# Mutating a minibinder against a nucleoside deaminase

The target was a nucleoside deaminase from Pseudomonadota.

Target sequence: MLSVLVHKGQIIGRGHNQRIQSGSVIRHGETDCLERAGRLPAEVYAESTLYTTLSPCIMCSGTVLLYKIPRVVISENLNFTGEEELLKSRGVDVMVINDIETIAMMRSFIQENPTIWHEDIGERSVDEEGSGPPLYS

Starting binder sequence: QSALANISEEALAREIRRLRRQIRRARRLKRRAKSGSRAAREEFATFAHKLILRAAAVGVDDPRVERLWEEINEILQ

All structures and changes in binding described here were predicted by computer, and none was measured in an experiment.

## Step 1: E to R at position 15

Changing E to R at position 15, in the binder's first helix, made predicted binding much stronger. E15 had no lasting contact with the target, whereas R15 lay against M105 on a target helix. Elsewhere, binder Q22 gained a hydrogen bond to target E101, and binder K50 and R54 gained packing against target I97 and E101, respectively.

Arginine's long side chain can cover a methionine, and its positive charge may suit a region near the acidic target residues D99 and E101. This became the best design so far.

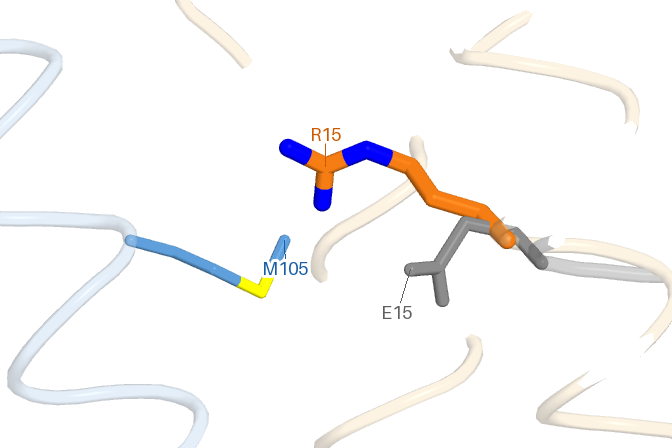
E to R at binder position 15 beside target M105, with the old side chain in gray, the new one in orange and target residues in blue. In every panel, a dashed line is a polar contact in that particular model; only those that persist from model to model count as bonds in the text.

## Step 2: R to Y at position 54, A to W at 56, N to T at 73

With R to Y at position 54, A to W at 56 and N to T at 73, the design scored far below the best so far. It could not be placed reliably on the target, so its contacts were unknown.

In the binder's second helix, R54 had formed salt bridges with target D99 and E101, and A56 had grazed target L2, V4 and T53. In the third helix, N73 had hydrogen-bonded to the backbone of target I11. Lost charge pairing, crowding by tryptophan and threonine's shorter reach were all possible causes. None of the mutations was kept.

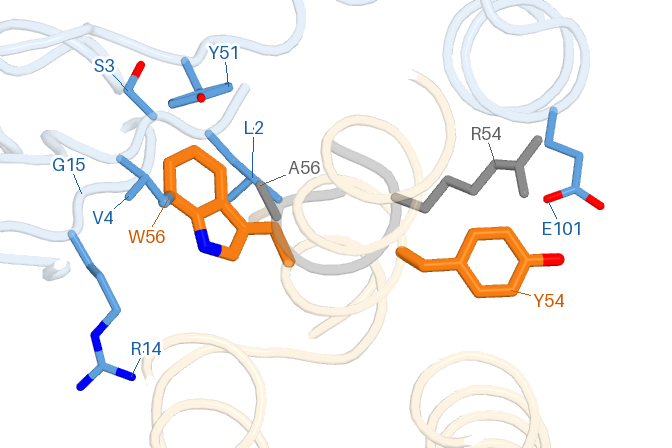
A to W at position 56 and R to Y at 54, with target residues including L2, V4, Y51 and E101.

## Step 3: R to M at position 18, I to V at 52, A to L at 57

Predicted affinity decreased with R to M at position 18, I to V at 52 and A to L at 57. In the first helix, M18 only brushed target E101, where R18 had made a salt bridge, and binder Q22 lost its hydrogen bond to the same glutamate. In the second helix, V52 retained isoleucine's contacts with target V4 and Y51, while L57 reached beyond target M105 to T53 and T102.

Neither that wider packing nor a new hydrogen bond from binder Q77 to target Q10 yielded a net gain. The set was discarded, with no single cause established.

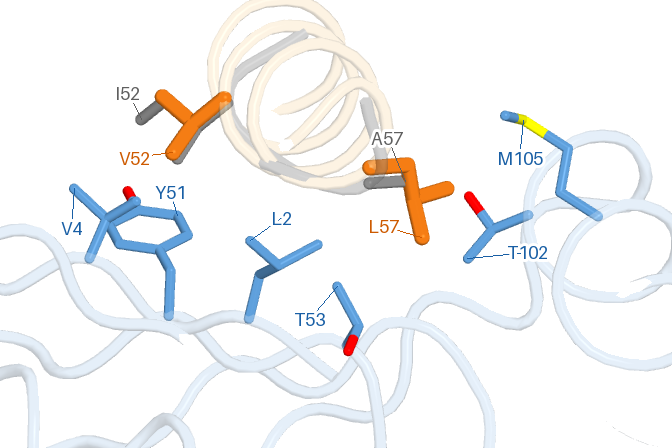
A to L at position 57 and I to V at 52, with target V4, Y51, T53, T102 and M105.

## Step 4: L to Y at position 4, K to N at 50, W to Q at 69

The modelled interaction got weaker after L to Y at position 4, K to N at 50 and W to Q at 69. The binder shifted on the target. In the third helix, W69 had covered target strand residues V4, I11 and R14, while Q69 touched I11 and hydrogen-bonded to R14 but missed V4. Binder I52 also left V4, and binder H49 left target V73.

N50 added a hydrogen bond to target D99, and Y4, in the binder's opening loop, found no regular partner. The new polar contacts may have been poor compensation for the lost nonpolar packing. These mutations were dropped.

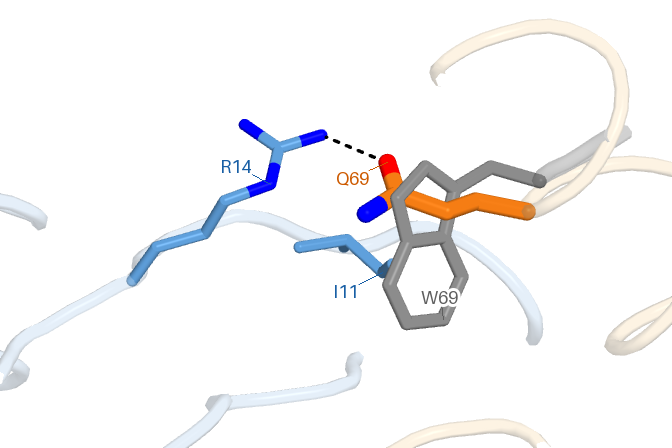
W to Q at position 69 with target I11 and R14, the old binder laid onto the new pose.

## Step 5: L to Q at position 53, A to L at 56, W to F at 69

Combining L to Q at position 53, A to L at 56 and W to F at 69 sent computed binding sharply down. No dependable binding arrangement emerged. Binder L53 had nestled among target Y51, T52, S75 and I97, where a polar amide might be costly to bury. The smaller ring at 69 could also have covered less of the target's strands.

As in step 2, enlarging A56 coincided with an uncertain placement, which suggested limited room without proving it. The combination was not retained.

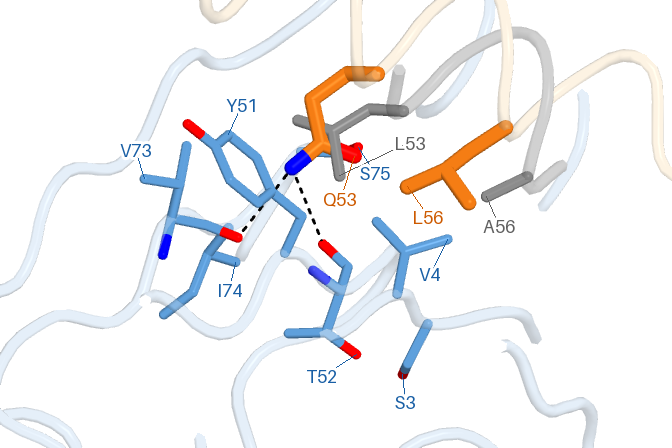
L to Q at position 53 and A to L at 56, with target residues including V4, Y51, T52 and S75.

## Step 6: L to F at position 4, R to V at 18, N to Q at 73

Predicted binding was stronger with L to F at position 4, R to V at 18 and N to Q at 73. Binder L4 had only skimmed target Q21, but F4 settled against the nonpolar target residues L2 and F109. Q73, one carbon longer than asparagine, kept the hydrogen bond to the target's I11 backbone, added one to the G9 backbone and rested against Q10. Binder L53 also reached target V73.

V18 made no persistent contact, and binder Q22 and R54 lost their links to target E101, so pairing with that glutamate appeared dispensable here. Although the gain could not be assigned to one mutation, all three were carried forward in the new best design so far.

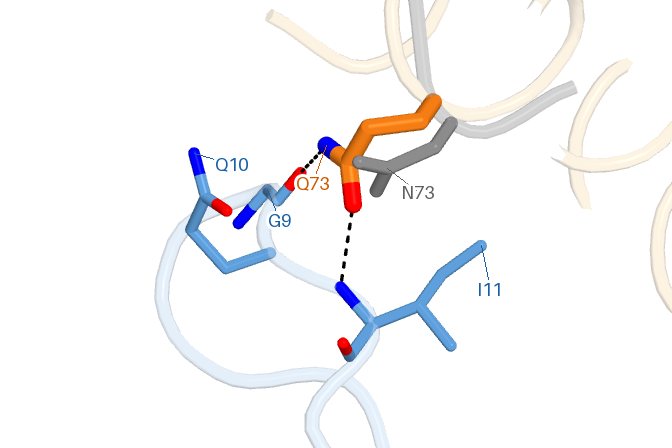
N to Q at position 73, with target G9, Q10 and I11.

## Step 7: A to M at position 57

Replacing A with M at position 57 left predicted affinity about the same. Alanine had touched target M105, and methionine extended to T53 and T102 as well, while binder L53 lost contact with target V73. There was evidently room for a longer side chain, but filling it brought no clear benefit. A57 stayed.

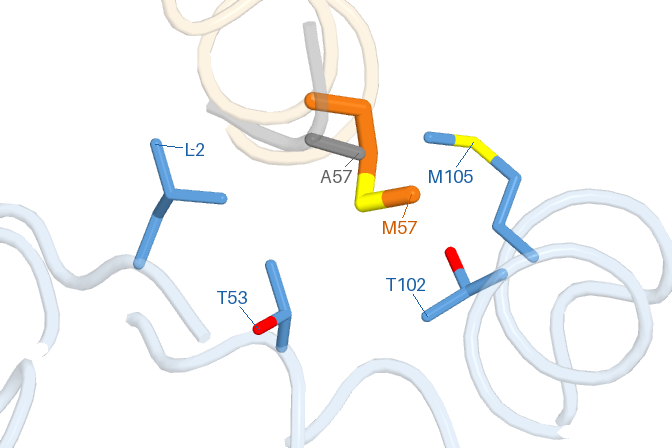
A to M at position 57, with target L2, T53, T102 and M105.

## Step 8: H to Q at position 49

Computed binding went down when H became Q at position 49, in the second helix. H49 had hydrogen-bonded to target strand residues Y51 and R71 and had packed against Y51, V73 and M95. Q49 kept the packing with Y51 and V73, but neither the hydrogen bonds nor the M95 contact. Binder L53 again lost target V73.

Being polar was not enough here, perhaps because glutamine's flexible side chain did not hold its amide where Y51 and R71 could use it. The mutation was rejected.

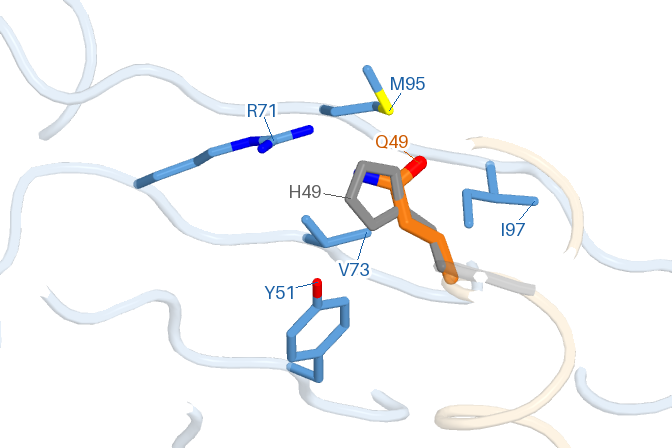
H to Q at position 49, with target Y51, R71, V73, M95 and I97.

## Step 9: F to L at position 4, I to L at 52, Q to N at 73

The modelled interaction became much weaker with F to L at position 4, I to L at 52 and Q to N at 73. L4 gave up the packing against target L2 and F109. N73 hydrogen-bonded to target Q10 and the I11 backbone but missed the G9 backbone. L52 still touched target Y51 but not V4, a reminder that leucine and isoleucine differ in shape despite their equal size.

Reversing two mutations from step 6 lent support to F4 and Q73, though the change at 52 could also have explained the drop. The best design so far stood.

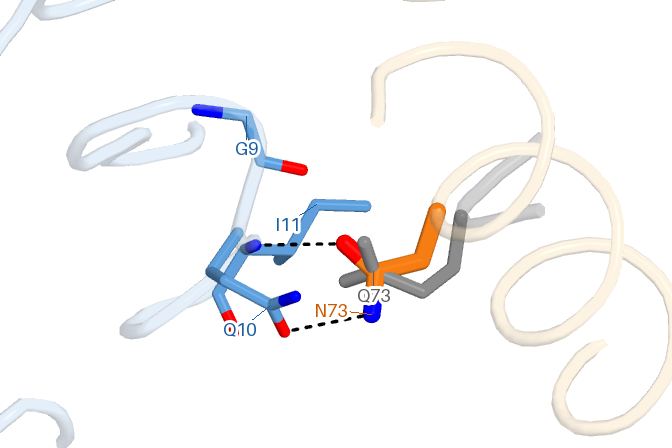
Q to N at position 73, with target G9, Q10 and I11.

## Step 10: R to H at position 54, Q to M at 73, L to S at 76

A design carrying R to H at position 54, Q to M at 73 and L to S at 76 scored below the best so far. H54 traded the salt bridge with target D99 for a hydrogen bond and packing. M73 spread over target V6, G9, Q10 and I11 but lost glutamine's hydrogen bonds to the backbone. Near the end of the third helix, L76 had covered target G9 and I11, and the small S76 held on to neither.

Each mutation removed an interaction, so any could have contributed. All were set aside.

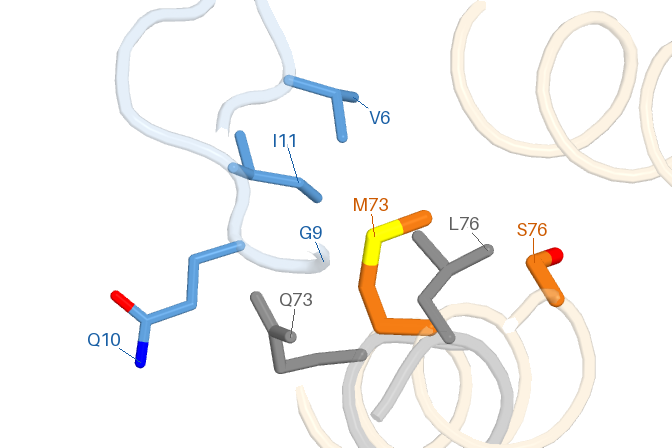
Q to M at position 73 and L to S at 76, with target V6, G9, Q10 and I11.

## Step 11: L to Q at position 76

On its own, L to Q at position 76 greatly decreased predicted affinity. Q76 remained against target G9 but lost I11. Binder Q73 also lost its hydrogen bond to the G9 backbone, and binder H49 left target M95, although binder R54 regained its salt bridge with target E101.

Leucine against isoleucine is a good nonpolar match, and this contact may have helped seat the end of the helix. L76 was retained.

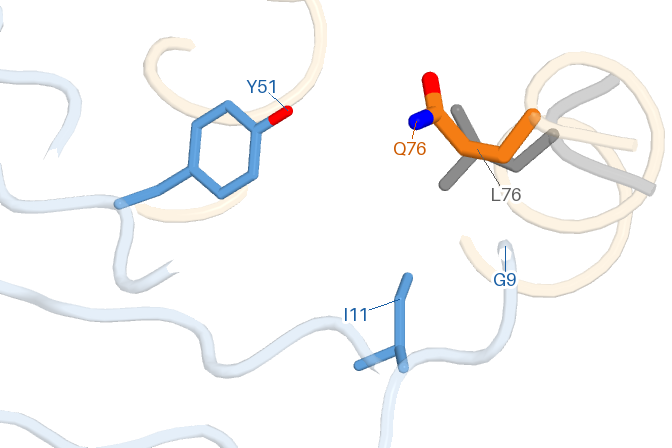
L to Q at position 76, with target G9, I11 and Y51.

## Step 12: R to G at position 15, L to T at 53, A to D at 57

Predicted binding was far weaker after R to G at position 15, L to T at 53 and A to D at 57. The binder's position was too uncertain for new contacts to be read. Glycine removed the side chain that had lain on target M105, and it tends to destabilize helices. Threonine offered less nonpolar surface to the target site around Y51, V73 and I97, while aspartate put a charge where alanine had met M105. Any of these could have hurt, and none went forward.

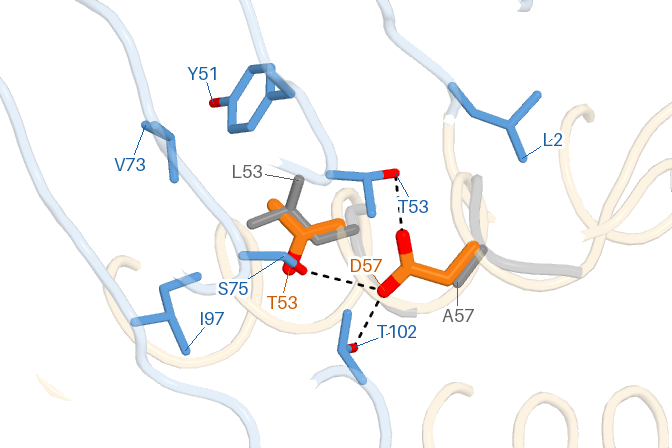
L to T at position 53 and A to D at 57, with target residues including Y51, V73, I97 and T102.

## Step 13: A to N at position 3, F to V at 4, Q to Y at 77

With A to N at position 3, F to V at 4 and Q to Y at 77, computed binding went down. The binder's opening loop lost packing, as N3 left target H16 and V4 left target L2 and F109. At the far end of the chain, Y77 was as peripheral as glutamine had been, only grazing target G9.

Valine, like leucine and tyrosine before it, did not reproduce phenylalanine's contacts, suggesting a fit specific to that side chain. The set was not adopted.

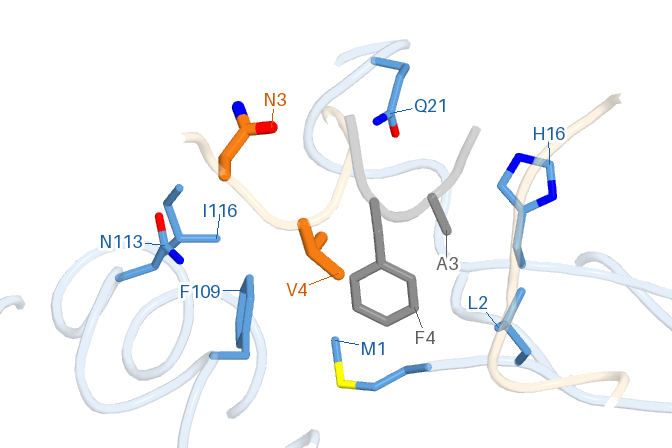
F to V at position 4 and A to N at 3, with target residues including L2, H16 and F109.

## Step 14: L to H at position 76

The single mutation L to H at position 76 scored far below the best design so far. Like glutamine, histidine touched target G9 but not I11, and this time no other contacts changed. That strengthened the inference that nonpolar packing against I11 was leucine's main contribution. L76 again stayed.

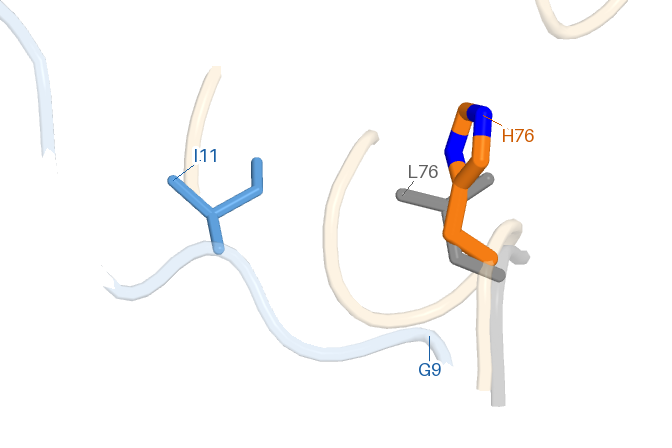
L to H at position 76, with target G9 and I11.

## Step 15: L to M at position 53, E to Y at 66, L to M at 76

Predicted affinity decreased steeply with L to M at position 53, E to Y at 66 and L to M at 76. No trustworthy complex was obtained. In the third helix, E66 had formed a salt bridge with target R14, which tyrosine could not replace. The methionines were nonpolar but lacked the branched shape of the leucines that had met target Y51 and I11. The effects of charge and shape could not be separated, and the mutations were discarded.

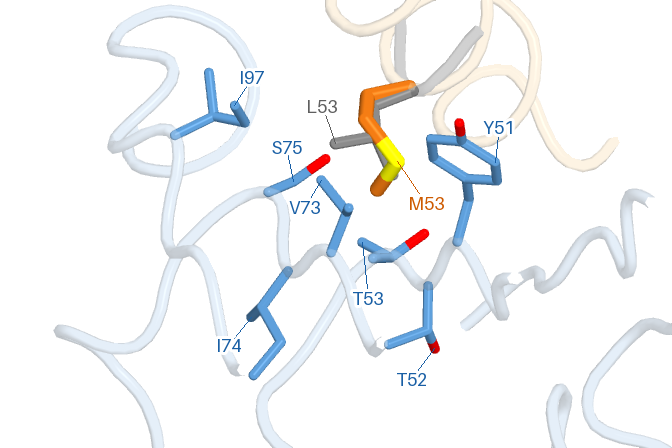
L to M at position 53, with target residues including Y51, T52, V73, S75 and I97.

## Step 16: F to H at position 47, H to D at 49, A to T at 55

The modelled interaction got stronger with F to H at position 47, H to D at 49 and A to T at 55, all in the second helix. D49 kept the hydrogen bond to target Y51 and the packing against Y51 and V73. It gave up M95 but formed a salt bridge with target R71, where histidine had made a hydrogen bond. Binder L53 gained target I74, while binder A57 lost target M105.

Positions 47 and 55 had no stable target contacts before or after. The new charge pair was therefore the likeliest explanation, and it fit glutamine's failure to engage Y51 and R71 through polar contacts, although D49 was never tested alone. All three mutations were kept.

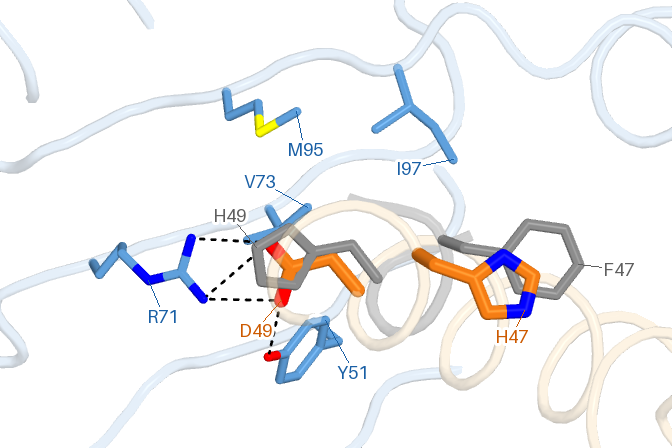
H to D at position 49 and F to H at 47, with target Y51, R71, V73, M95 and I97.

## The final design

The design from step 16 was the best overall, with a confidently modelled interface and much stronger predicted binding than the start. It carried the mutations from steps 1, 6 and 16: F4, R15, V18, H47, D49, T55 and Q73.

Final binder sequence: QSAFANISEEALARRIRVLRRQIRRARRLKRRAKSGSRAAREEFATHADKLILRTAAVGVDDPRVERLWEEIQEILQ

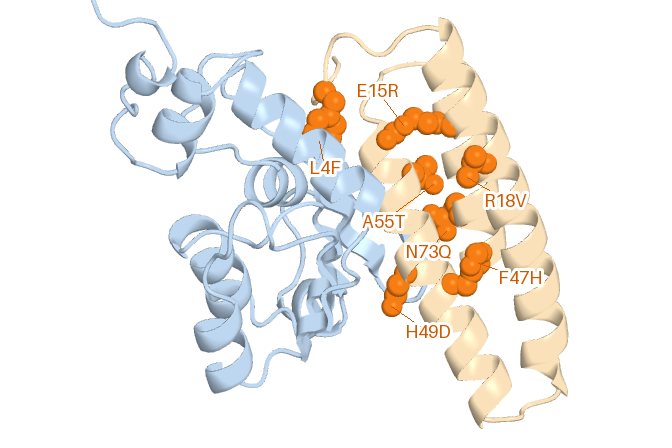
The whole final complex, with the target in pale blue, the binder in pale orange and side chains that differ from the start as orange spheres.

## What this target wants from a binder

The predictions favored nonpolar coverage of the target's strands. Binder I52 met target V4 and Y51, L53 filled the site around Y51, V73 and I97, W69 covered V4, I11 and R14, and L76 lay on G9 and I11. At the target's helical face, they favored arginine at binder position 15 against M105 and phenylalanine at position 4, which finally sat against L2, M105 and M106.

Around this packing, the favored polar residues had specific partners: binder D49 with target Y51 and R71, R54 with D99, E66 with R14, and Q73 with the backbone of G9 and I11. The evidence was most direct for R15, for L76 and for a side chain at 49 that engaged Y51 and R71, since single mutations probed those positions.

Above all, the predictions argued against a polar residue at 76. More tentatively, because those mutations came in groups, they disfavored replacing L53 or W69, enlarging A56 and removing the charges at 54 and 66. Extra bulk at 57 brought no predicted gain, and a salt bridge to target E101 did not appear necessary.